# Fitting a minibinder to the aromatic face of an Ig-like domain

We began with an 85-residue minibinder that lay with three β-strands against its target, an Ig-like domain-containing protein from the fish group Percomorphaceae.

Target sequence: MASFSPLFPGLTAGDSISPDQDQLTGTEGKSVTMKCNYQTNYSHPWLYWYKQESDIQAPQFILWKGAKNSTRELIPDKQYESRTTDTSTELIIRELTLADTALYYCALETAQ

Starting design: ELSEYEALELKNEIREIAKKHKNIEVVALVGRDGNGIYYFGLEVYVYDEDEDEDDYELYEELEEVETEEDLLKIKNFFLKIVKEQ

Co-folded model of the target and the binder:
Amino acid sequence: MASFSPLFPGLTAGDSISPDQDQLTGTEGKSVTMKCNYQTNYSHPWLYWYKQESDIQAPQFILWKGAKNSTRELIPDKQYESRTTDTSTELIIRELTLADTALYYCALETAQ
Amino acid sequence: ELSEYEALELKNEIREIAKKHKNIEVVALVGRDGNGIYYFGLEVYVYDEDEDEDDYELYEELEEVETEEDLLKIKNFFLKIVKEQ
Repeated sequence: MASFSPLFPGLTAGDSISPDQDQLTGTEGKSVTMKCNYQTNYSHPWLYWYKQESDIQAPQFILWKGAKNSTRELIPDKQYESRTTDTSTELIIRELTLADTALYYCALETAQ
Repeated sequence: ELSEYEALELKNEIREIAKKHKNIEVVALVGRDGNGIYYFGLEVYVYDEDEDEDDYELYEELEEVETEEDLLKIKNFFLKIVKEQ
């Protein structure tokens, strides 16, 4: 059994993002889905996910995925999937193992 | 070889150059995965001077970067787009 504790990053100007749940638990060999809700008036937002395995390690990039008018994505590791809507982003972790236990963060990036 | 500082410095430089051009918007992202591999994402939106807000050209690079030469290639990609406007 693997446990996940998503945390949300700091807000950008005029925008917001927050996780749906503080803690999730998954079963080894199965998938888990984490969700963050966000709000922005920008038309090309990017949502991204990263994880932190311990207090002494830097956060690790997992994926970027666009929303609204942005349709691009970068998801290097096939264990991960993402879905975005105009108000939410999801991280899907497939084939869970104990190594997937970590703090997971979502973040919102907008064009300048 | 590559450091986080070098990638972030390029990200900031691209954003500063883009601010000088009213018809250009950028999204620039830097990430480092669990294996220590850096990724650089860049989208450049170029709008027509005739003010068609729905008409723009999109140029993009979303790629793994390993060396300072890789960052220089991204910088030159961006600068070529800016120069052609």

Every structure here was computed, and every change in binding reflects a prediction for that variant rather than a measurement.

On the binder's first strand, V27 rested against target W46 and A111, and L29 against target W46, W64 and E109. Backbone hydrogen bonds pinned that strand on either side, from binder V26 to target Q112 and from binder R32 to target F61.

On the second strand, Y39 nestled among target F61, W64, L74 and P76, E43 lay against target W46 and hydrogen-bonded to it, and Y45 met target H44. The third strand placed L62 on target L74. Salt bridges joined binder E60 to target R72, and R15, on the binder's first helix, to target E109.

## F40→Y

With F40→Y applied, predicted binding was sharply reduced. The phenylalanine, on the binder's second strand, had only grazed target W64, yet adding a hydroxyl left the mutant without a reliable placement on the target. So light a contact did not explain the loss, and the starting design remained the current lead.

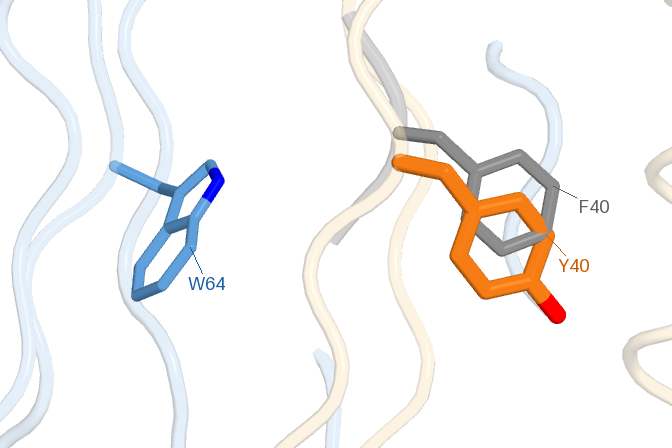
Binder F40→Y beside target W64, with the old side chain in gray, the new one in orange and the target in blue. Here and below, any dashes link polar atoms that lie close in one sampled model; the description keeps to bonds found in a majority of the models.

## L58→S

The L58→S mutant was predicted to bind more strongly than the current lead. Neither residue at this third-strand position held a lasting target contact, but binder E43 gained a hydrogen bond to target S70. The small polar side chain may have let the neighboring strands settle differently. This mutation was carried forward.

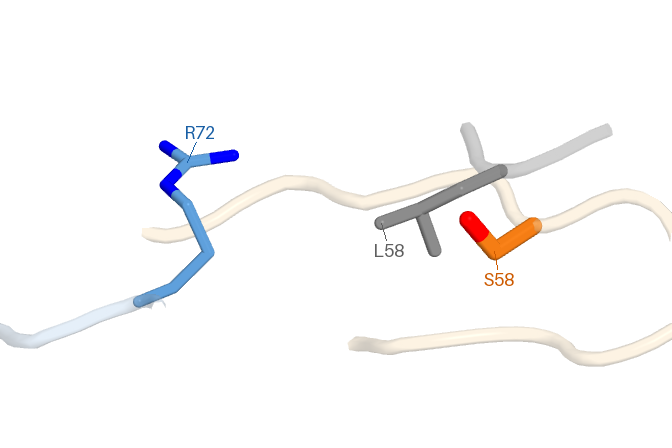
Binder L58→S, shown with target R72.

## E1→P

With E1→P, modelled binding came out about equal to that of the current lead. The binder's first residue sat in a loop and engaged no target residue consistently, as glutamate or as proline, which fitted the neutral result. The mutation was set aside.

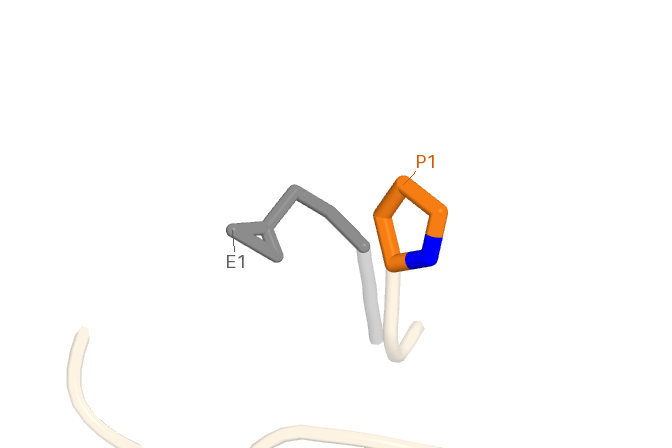
Binder E1→P, with no target residue near enough to draw.

## H21→Y + V26→G + F40→Y

Where H21→Y + V26→G + F40→Y was made, computed affinity fell steeply. Binder loop position 21 stayed off the interface. On the first strand, V26 had brushed target A111 and Q112, whereas glycine brushed only A111, and position 40 still skimmed target W64.

Elsewhere, binder K11 gained a salt bridge to target E109, while binder L62 lost its packing against target W46. No single mutation could be blamed, and none was kept.

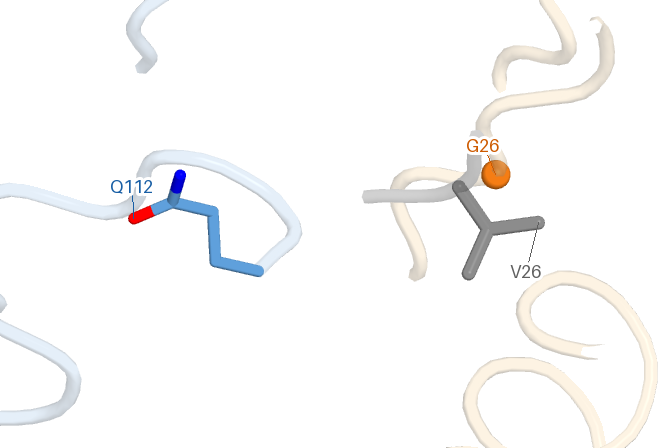
The binder's V26→G mutation, shown with target Q112.

## F40→Y in the S58 background

With F40→Y applied alone to the current lead, expected binding was again greatly reduced. A marginal contact between binder F40 and target W64 gave way to a complex too uncertain to interpret. Serine at binder position 58 had not been enough to accommodate the tyrosine, and the mutant was dropped.

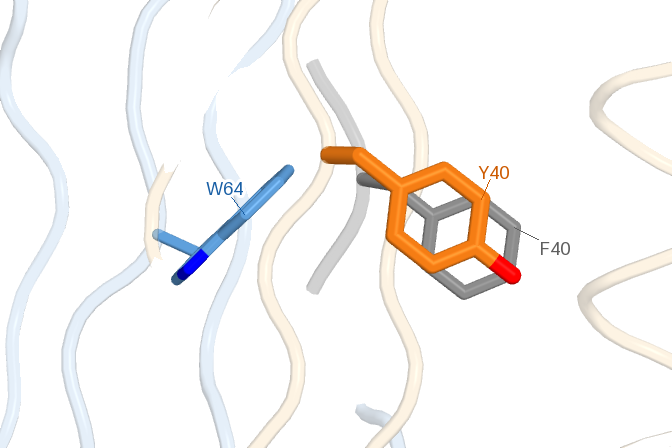
Binder F40→Y next to target W64.

## V26→G

The V26→G mutant was predicted to bind more weakly than the current lead. Removing this first-strand side chain preserved a faint contact with target A111 but lost the one with Q112. Valine generally favors a β-strand and glycine loosens it, so flexibility may have carried a cost in this background. The valine stayed.

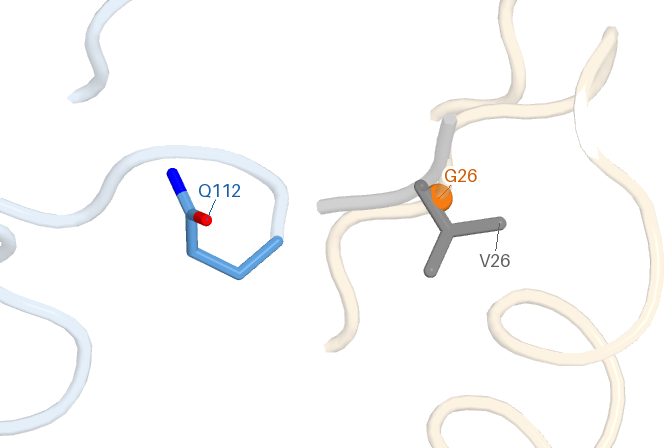
Binder V26→G alongside target Q112.

## G41→Y

With G41→Y, modelled binding came out weaker than for the current lead. The glycine, on the binder's second strand, had scarcely reached target W64, whereas tyrosine pressed against both W46 and W64. That looked attractive, but binder E43 lost its packing and hydrogen bond with target W46, along with its hydrogen bond to target S70. The ring apparently crowded out a useful neighbor, and glycine was retained.

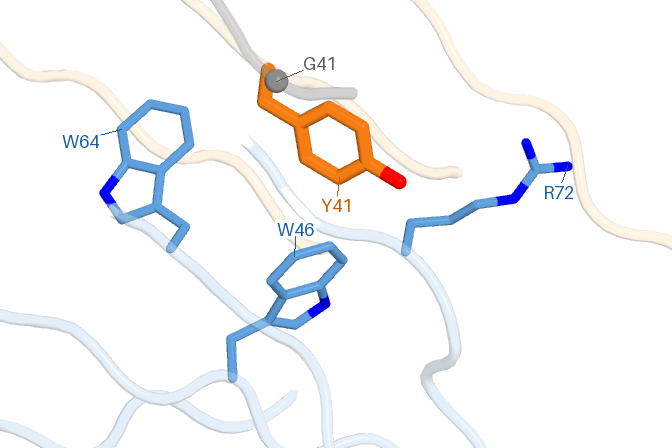
Binder G41→Y among target W46, W64 and R72.

## I24→H

Where I24→H was made, predicted affinity was preserved. Both side chains at this first-strand position made only glancing contact with target Q112, suggesting that this edge of the interface cared little whether it met a hydrocarbon or a polar ring. The current lead was unchanged.

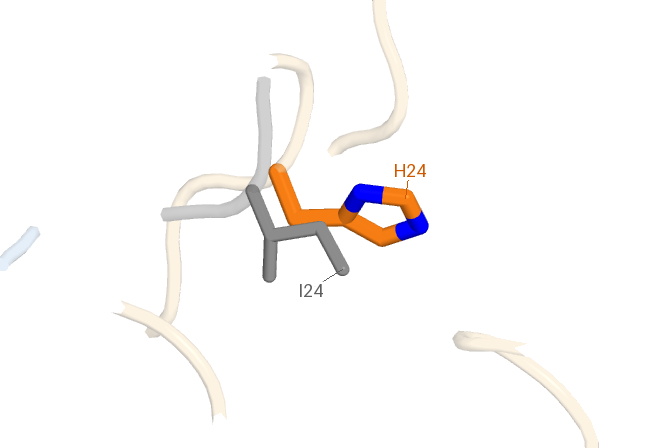
Binder I24→H, with no target residue within drawing distance.

## R15→L

With R15→L applied, computed binding was maintained. In the current lead, this first-helix arginine had only a tenuous contact with target E109, its original salt-bridge partner. Leucine leaned on target Q112 instead, while binder L29 lost its packing against target Y48. Gain and loss may have cancelled, and the arginine stayed.

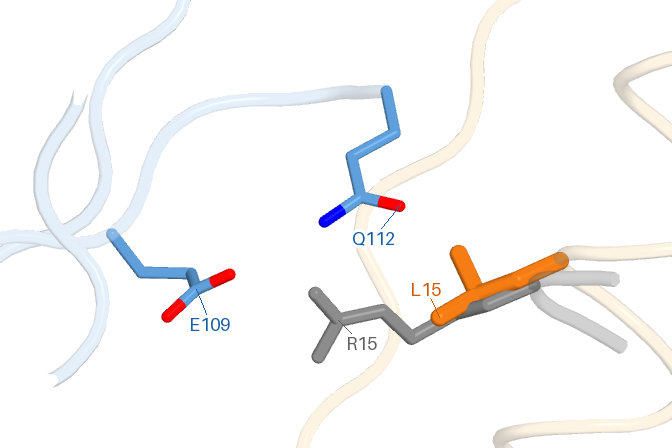
Binder R15→L with target E109 and Q112.

## V26→G + F40→Y + E60→H

The V26→G + F40→Y + E60→H mutant was predicted to bind more strongly than the current lead. Binder G26 kept only a light touch on target A111, and Y40 still grazed target W64. On the third strand, H60 lay against target R72 as glutamate had, but without the salt bridge.

Target R72 now paired with binder E43. Binder K11 also gained a salt bridge to target E109, and binder E25 settled against target Y42. In exchange, target W46 lost its packing with binder V27 and its hydrogen bond with binder E43, and binder L29 came away from target E109.

Two of these mutations had each been harmful alone. Perhaps removing the charge at binder position 60 freed the arginine and allowed an arrangement that suited them, but E60→H was never tested by itself. All three were carried forward together.

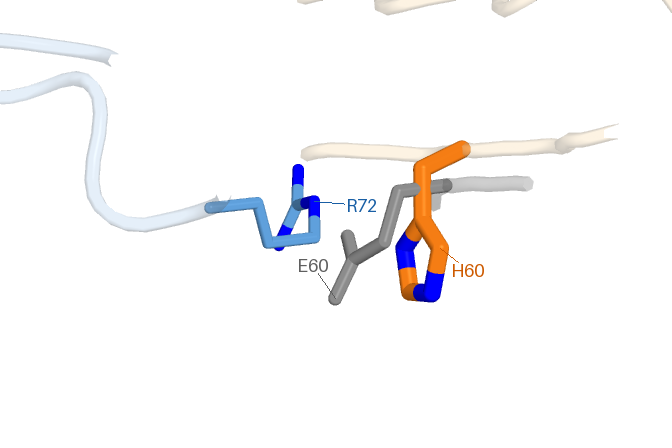
The binder's E60→H mutation beside target R72.

## E4→K

With E4→K, modelled binding came out weaker than for the current lead. The glutamate, early in the binder's first helix, had rested against target F4, and lysine found no lasting partner. Losing that contact may have mattered, as may placing a positive charge near a helix's amino end, where acidic residues are usually preferred. The glutamate stayed.

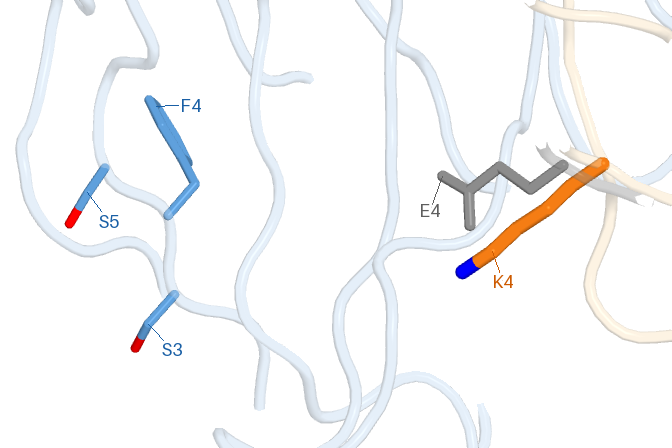
Binder E4→K near target S3, F4 and S5.

## K11→L + A28→R + Y47→W

Where K11→L + A28→R + Y47→W was made, predicted affinity plunged, and no dependable bound arrangement emerged. Leucine could not preserve the salt bridge from binder K11 to target E109. On the binder's strands, A28 had lightly touched target Y48 and E109, and Y47 had skimmed target S43 and H44. Lost charge pairing and added bulk were both plausible causes, and the mutant was discarded.

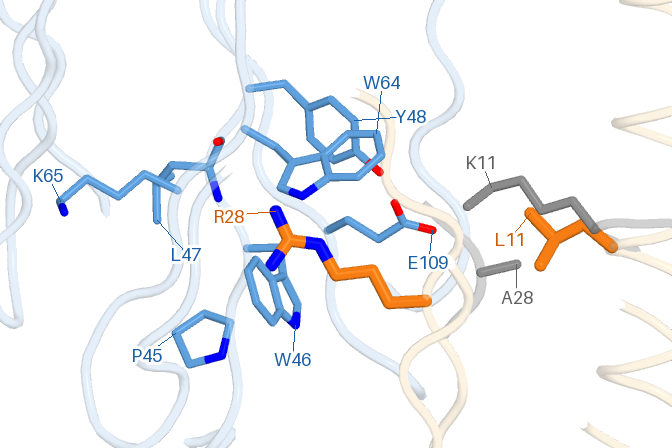
Binder A28→R and K11→L laid onto the earlier design's pose, with target residues including W46, Y48, W64 and E109.

## L29→Q

With L29→Q applied, expected binding was severely reduced. This first-strand leucine had sat against target W46, Y48 and W64. Glutamine kept the first two, hydrogen-bonded to Y48 and reached target E109, but let go of W64.

Binder V27 gained packing against target Y42 and W46, and binder E43 traded its salt bridge with target R72 for a hydrogen bond to W46. Binder Y56 lost its hydrogen bond to target H44. The new contacts apparently could not repay the cost of putting a polar amide among aromatic rings, and leucine was retained.

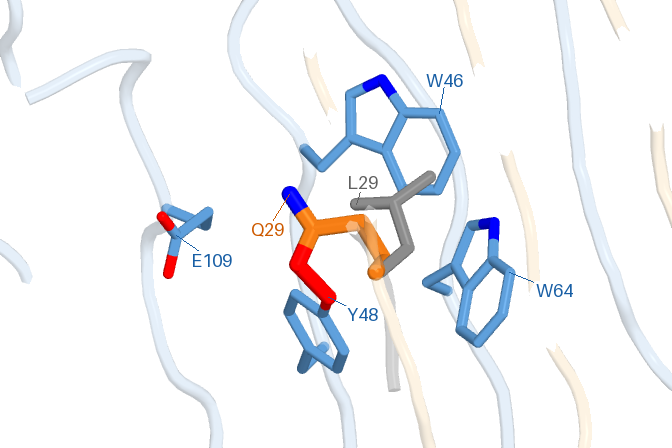
Binder L29→Q among target W46, Y48, W64 and E109.

## E1→P in the H60 background

The E1→P mutant was this time predicted to bind more strongly than the current lead. Neither residue at the binder's amino terminus held on to the target, so the contacts offered no explanation for why a previously neutral mutation now helped. The proline was carried forward.

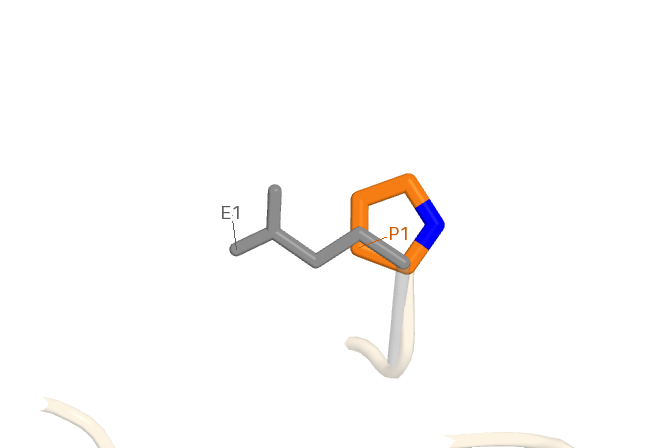
Binder E1→P, with no target residue close enough to appear.

## L29→S

With L29→S, computed binding came out far weaker than for the current lead, and the binder could not be placed with any certainty. Serine is short and polar, and probably could not cover target W46, Y48 and W64 as the first-strand leucine had. The mutation was rejected.

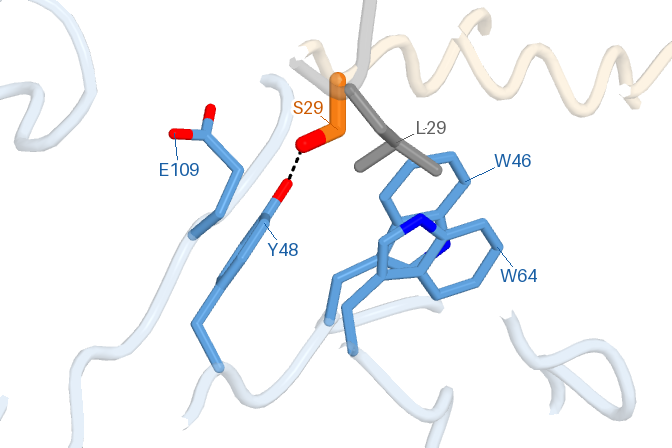
Binder L29→S with target W46, Y48, W64 and E109.

## E4→Q + N12→L + E25→M

Where E4→Q + N12→L + E25→M was made, modelled affinity dropped sharply, leaving no trustworthy complex. In the current lead, neither E4 nor N12 on the binder's first helix engaged the target persistently, but first-strand E25 lay against target Y42 and hydrogen-bonded to it. Methionine would be a poor substitute in that bond, although the helix mutations could also have contributed. None was kept.

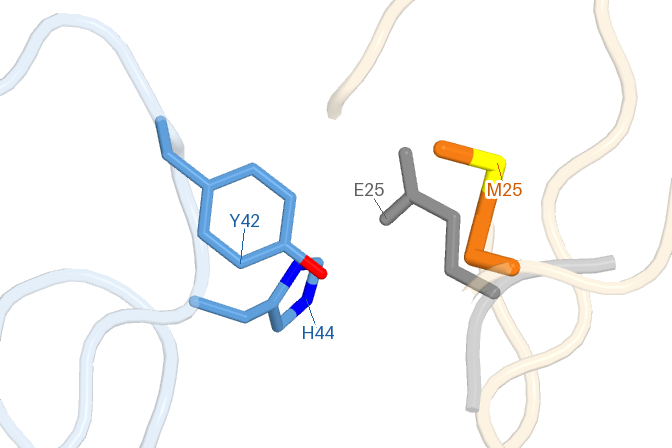
Binder E25→M laid onto the earlier design's pose, beside target Y42 and H44.

## K11→Y + A28→V + L62→I

With K11→Y + A28→V + L62→I applied, predicted binding was greatly reduced, and the binder's position became uncertain. Tyrosine removed the helix charge that had paired with target E109. Valine added bulk where alanine had just reached target Y48 and E109, and isoleucine reshaped a third-strand side chain that had covered target W64 and L74. Any of these might have hurt, and the current lead stood.

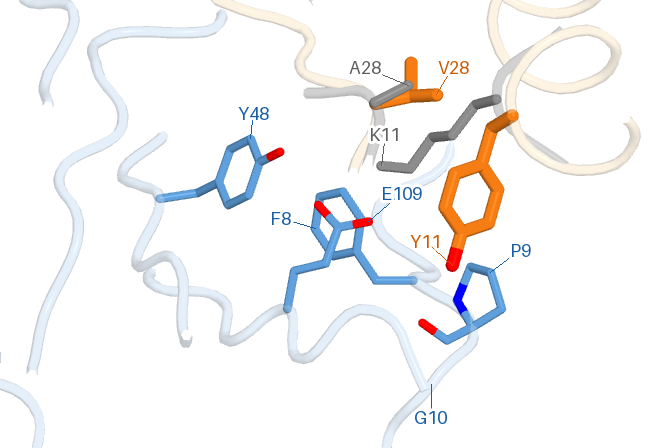
Binder K11→Y and A28→V laid onto the earlier design's pose, with target F8, P9, G10, Y48 and E109.

## L29→I

The L29→I mutant was predicted to bind far more weakly than the current lead and yielded no convincing complex. Isoleucine matches leucine in size and is similarly hydrophobic, but branches closer to the backbone. The cluster of target W46, Y48 and W64 therefore seemed to demand a particular shape as well as a nonpolar surface. Leucine stayed.

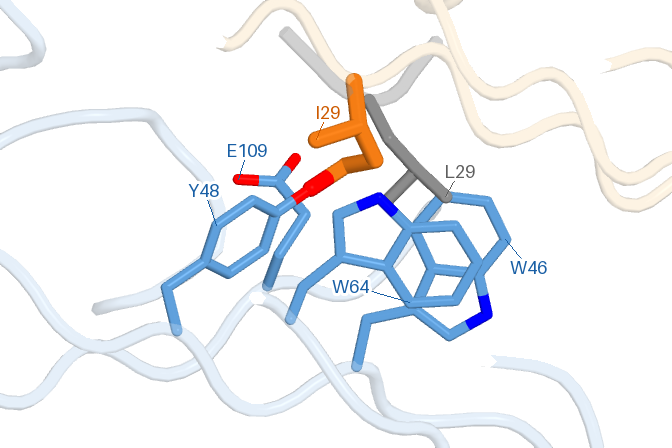
Binder L29→I amid target W46, Y48, W64 and E109.

## N12→R + L29→F + E43→P

With N12→R + L29→F + E43→P, computed binding came out far weaker, with no reliable placement. Binder N12 had lacked a regular target partner, but the other two positions were central. Phenylalanine may have overfilled leucine's space against target W46, Y48 and W64. Proline could not reproduce binder E43's salt bridge to target R72, and may have distorted the second strand beside target W46. The effects could not be separated, and the mutant was discarded.

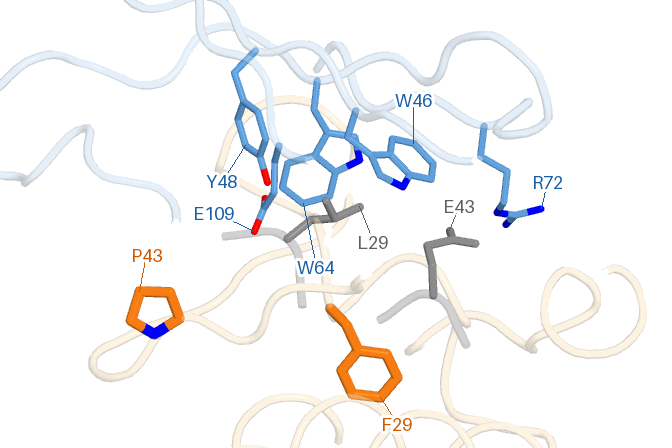
Binder L29→F and E43→P laid onto the earlier design's pose, with target W46, Y48, W64, R72 and E109.

## What this target wants from a binder

The best design carried E1→P + V26→G + F40→Y + L58→S + E60→H. Its interface was modelled with confidence, and its predicted binding was far stronger than that of the starting design.

Final design: PLSEYEALELKNEIREIAKKHKNIEGVALVGRDGNGIYYYGLEVYVYDEDEDEDDYESYHELEEVETEEDLLKIKNFFLKIVKEQ

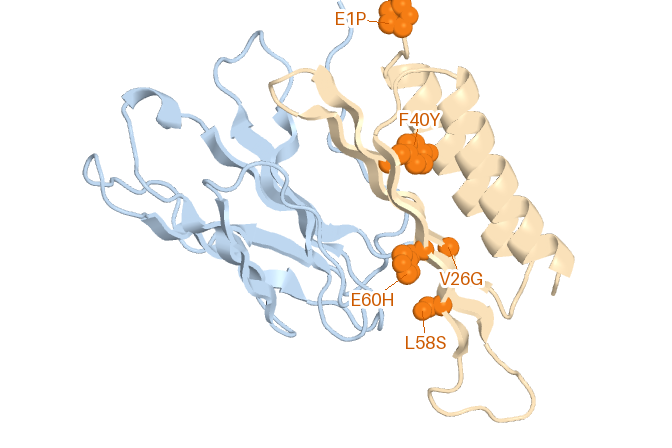
The whole final complex, with the target in pale blue, the binder in pale orange and the side chains that differ from the start as orange spheres.

The predictions favored a closely fitted hydrophobic center. Binder L29 against target W46, Y48 and W64 was the clearest preference, since glutamine, serine and even isoleucine each did far worse. Binder Y39 covered target F61, W64, L74 and P76, supported by L62, while binder R32 bonded to target F61 through the backbone. Those supporting roles came from the structures and were not tested individually.

Around that center, the favored design paired binder K11 with target E109 and binder E43 with target R72, with H60 alongside. It offered target Y42 a hydrogen-bonding glutamate, binder E25, and target H44 the aromatic rings of binder Y45 and Y56.

The predictions argued against replacing L29, putting a bulky ring at binder position 41, or introducing V26→G or F40→Y alone. Mutants that removed binder K11, E25 or E43 also fared badly, though each carried other mutations too. The predicted gains came from keeping the central side chains and changing those around them, where a mutation's value depended on the rest of the sequence.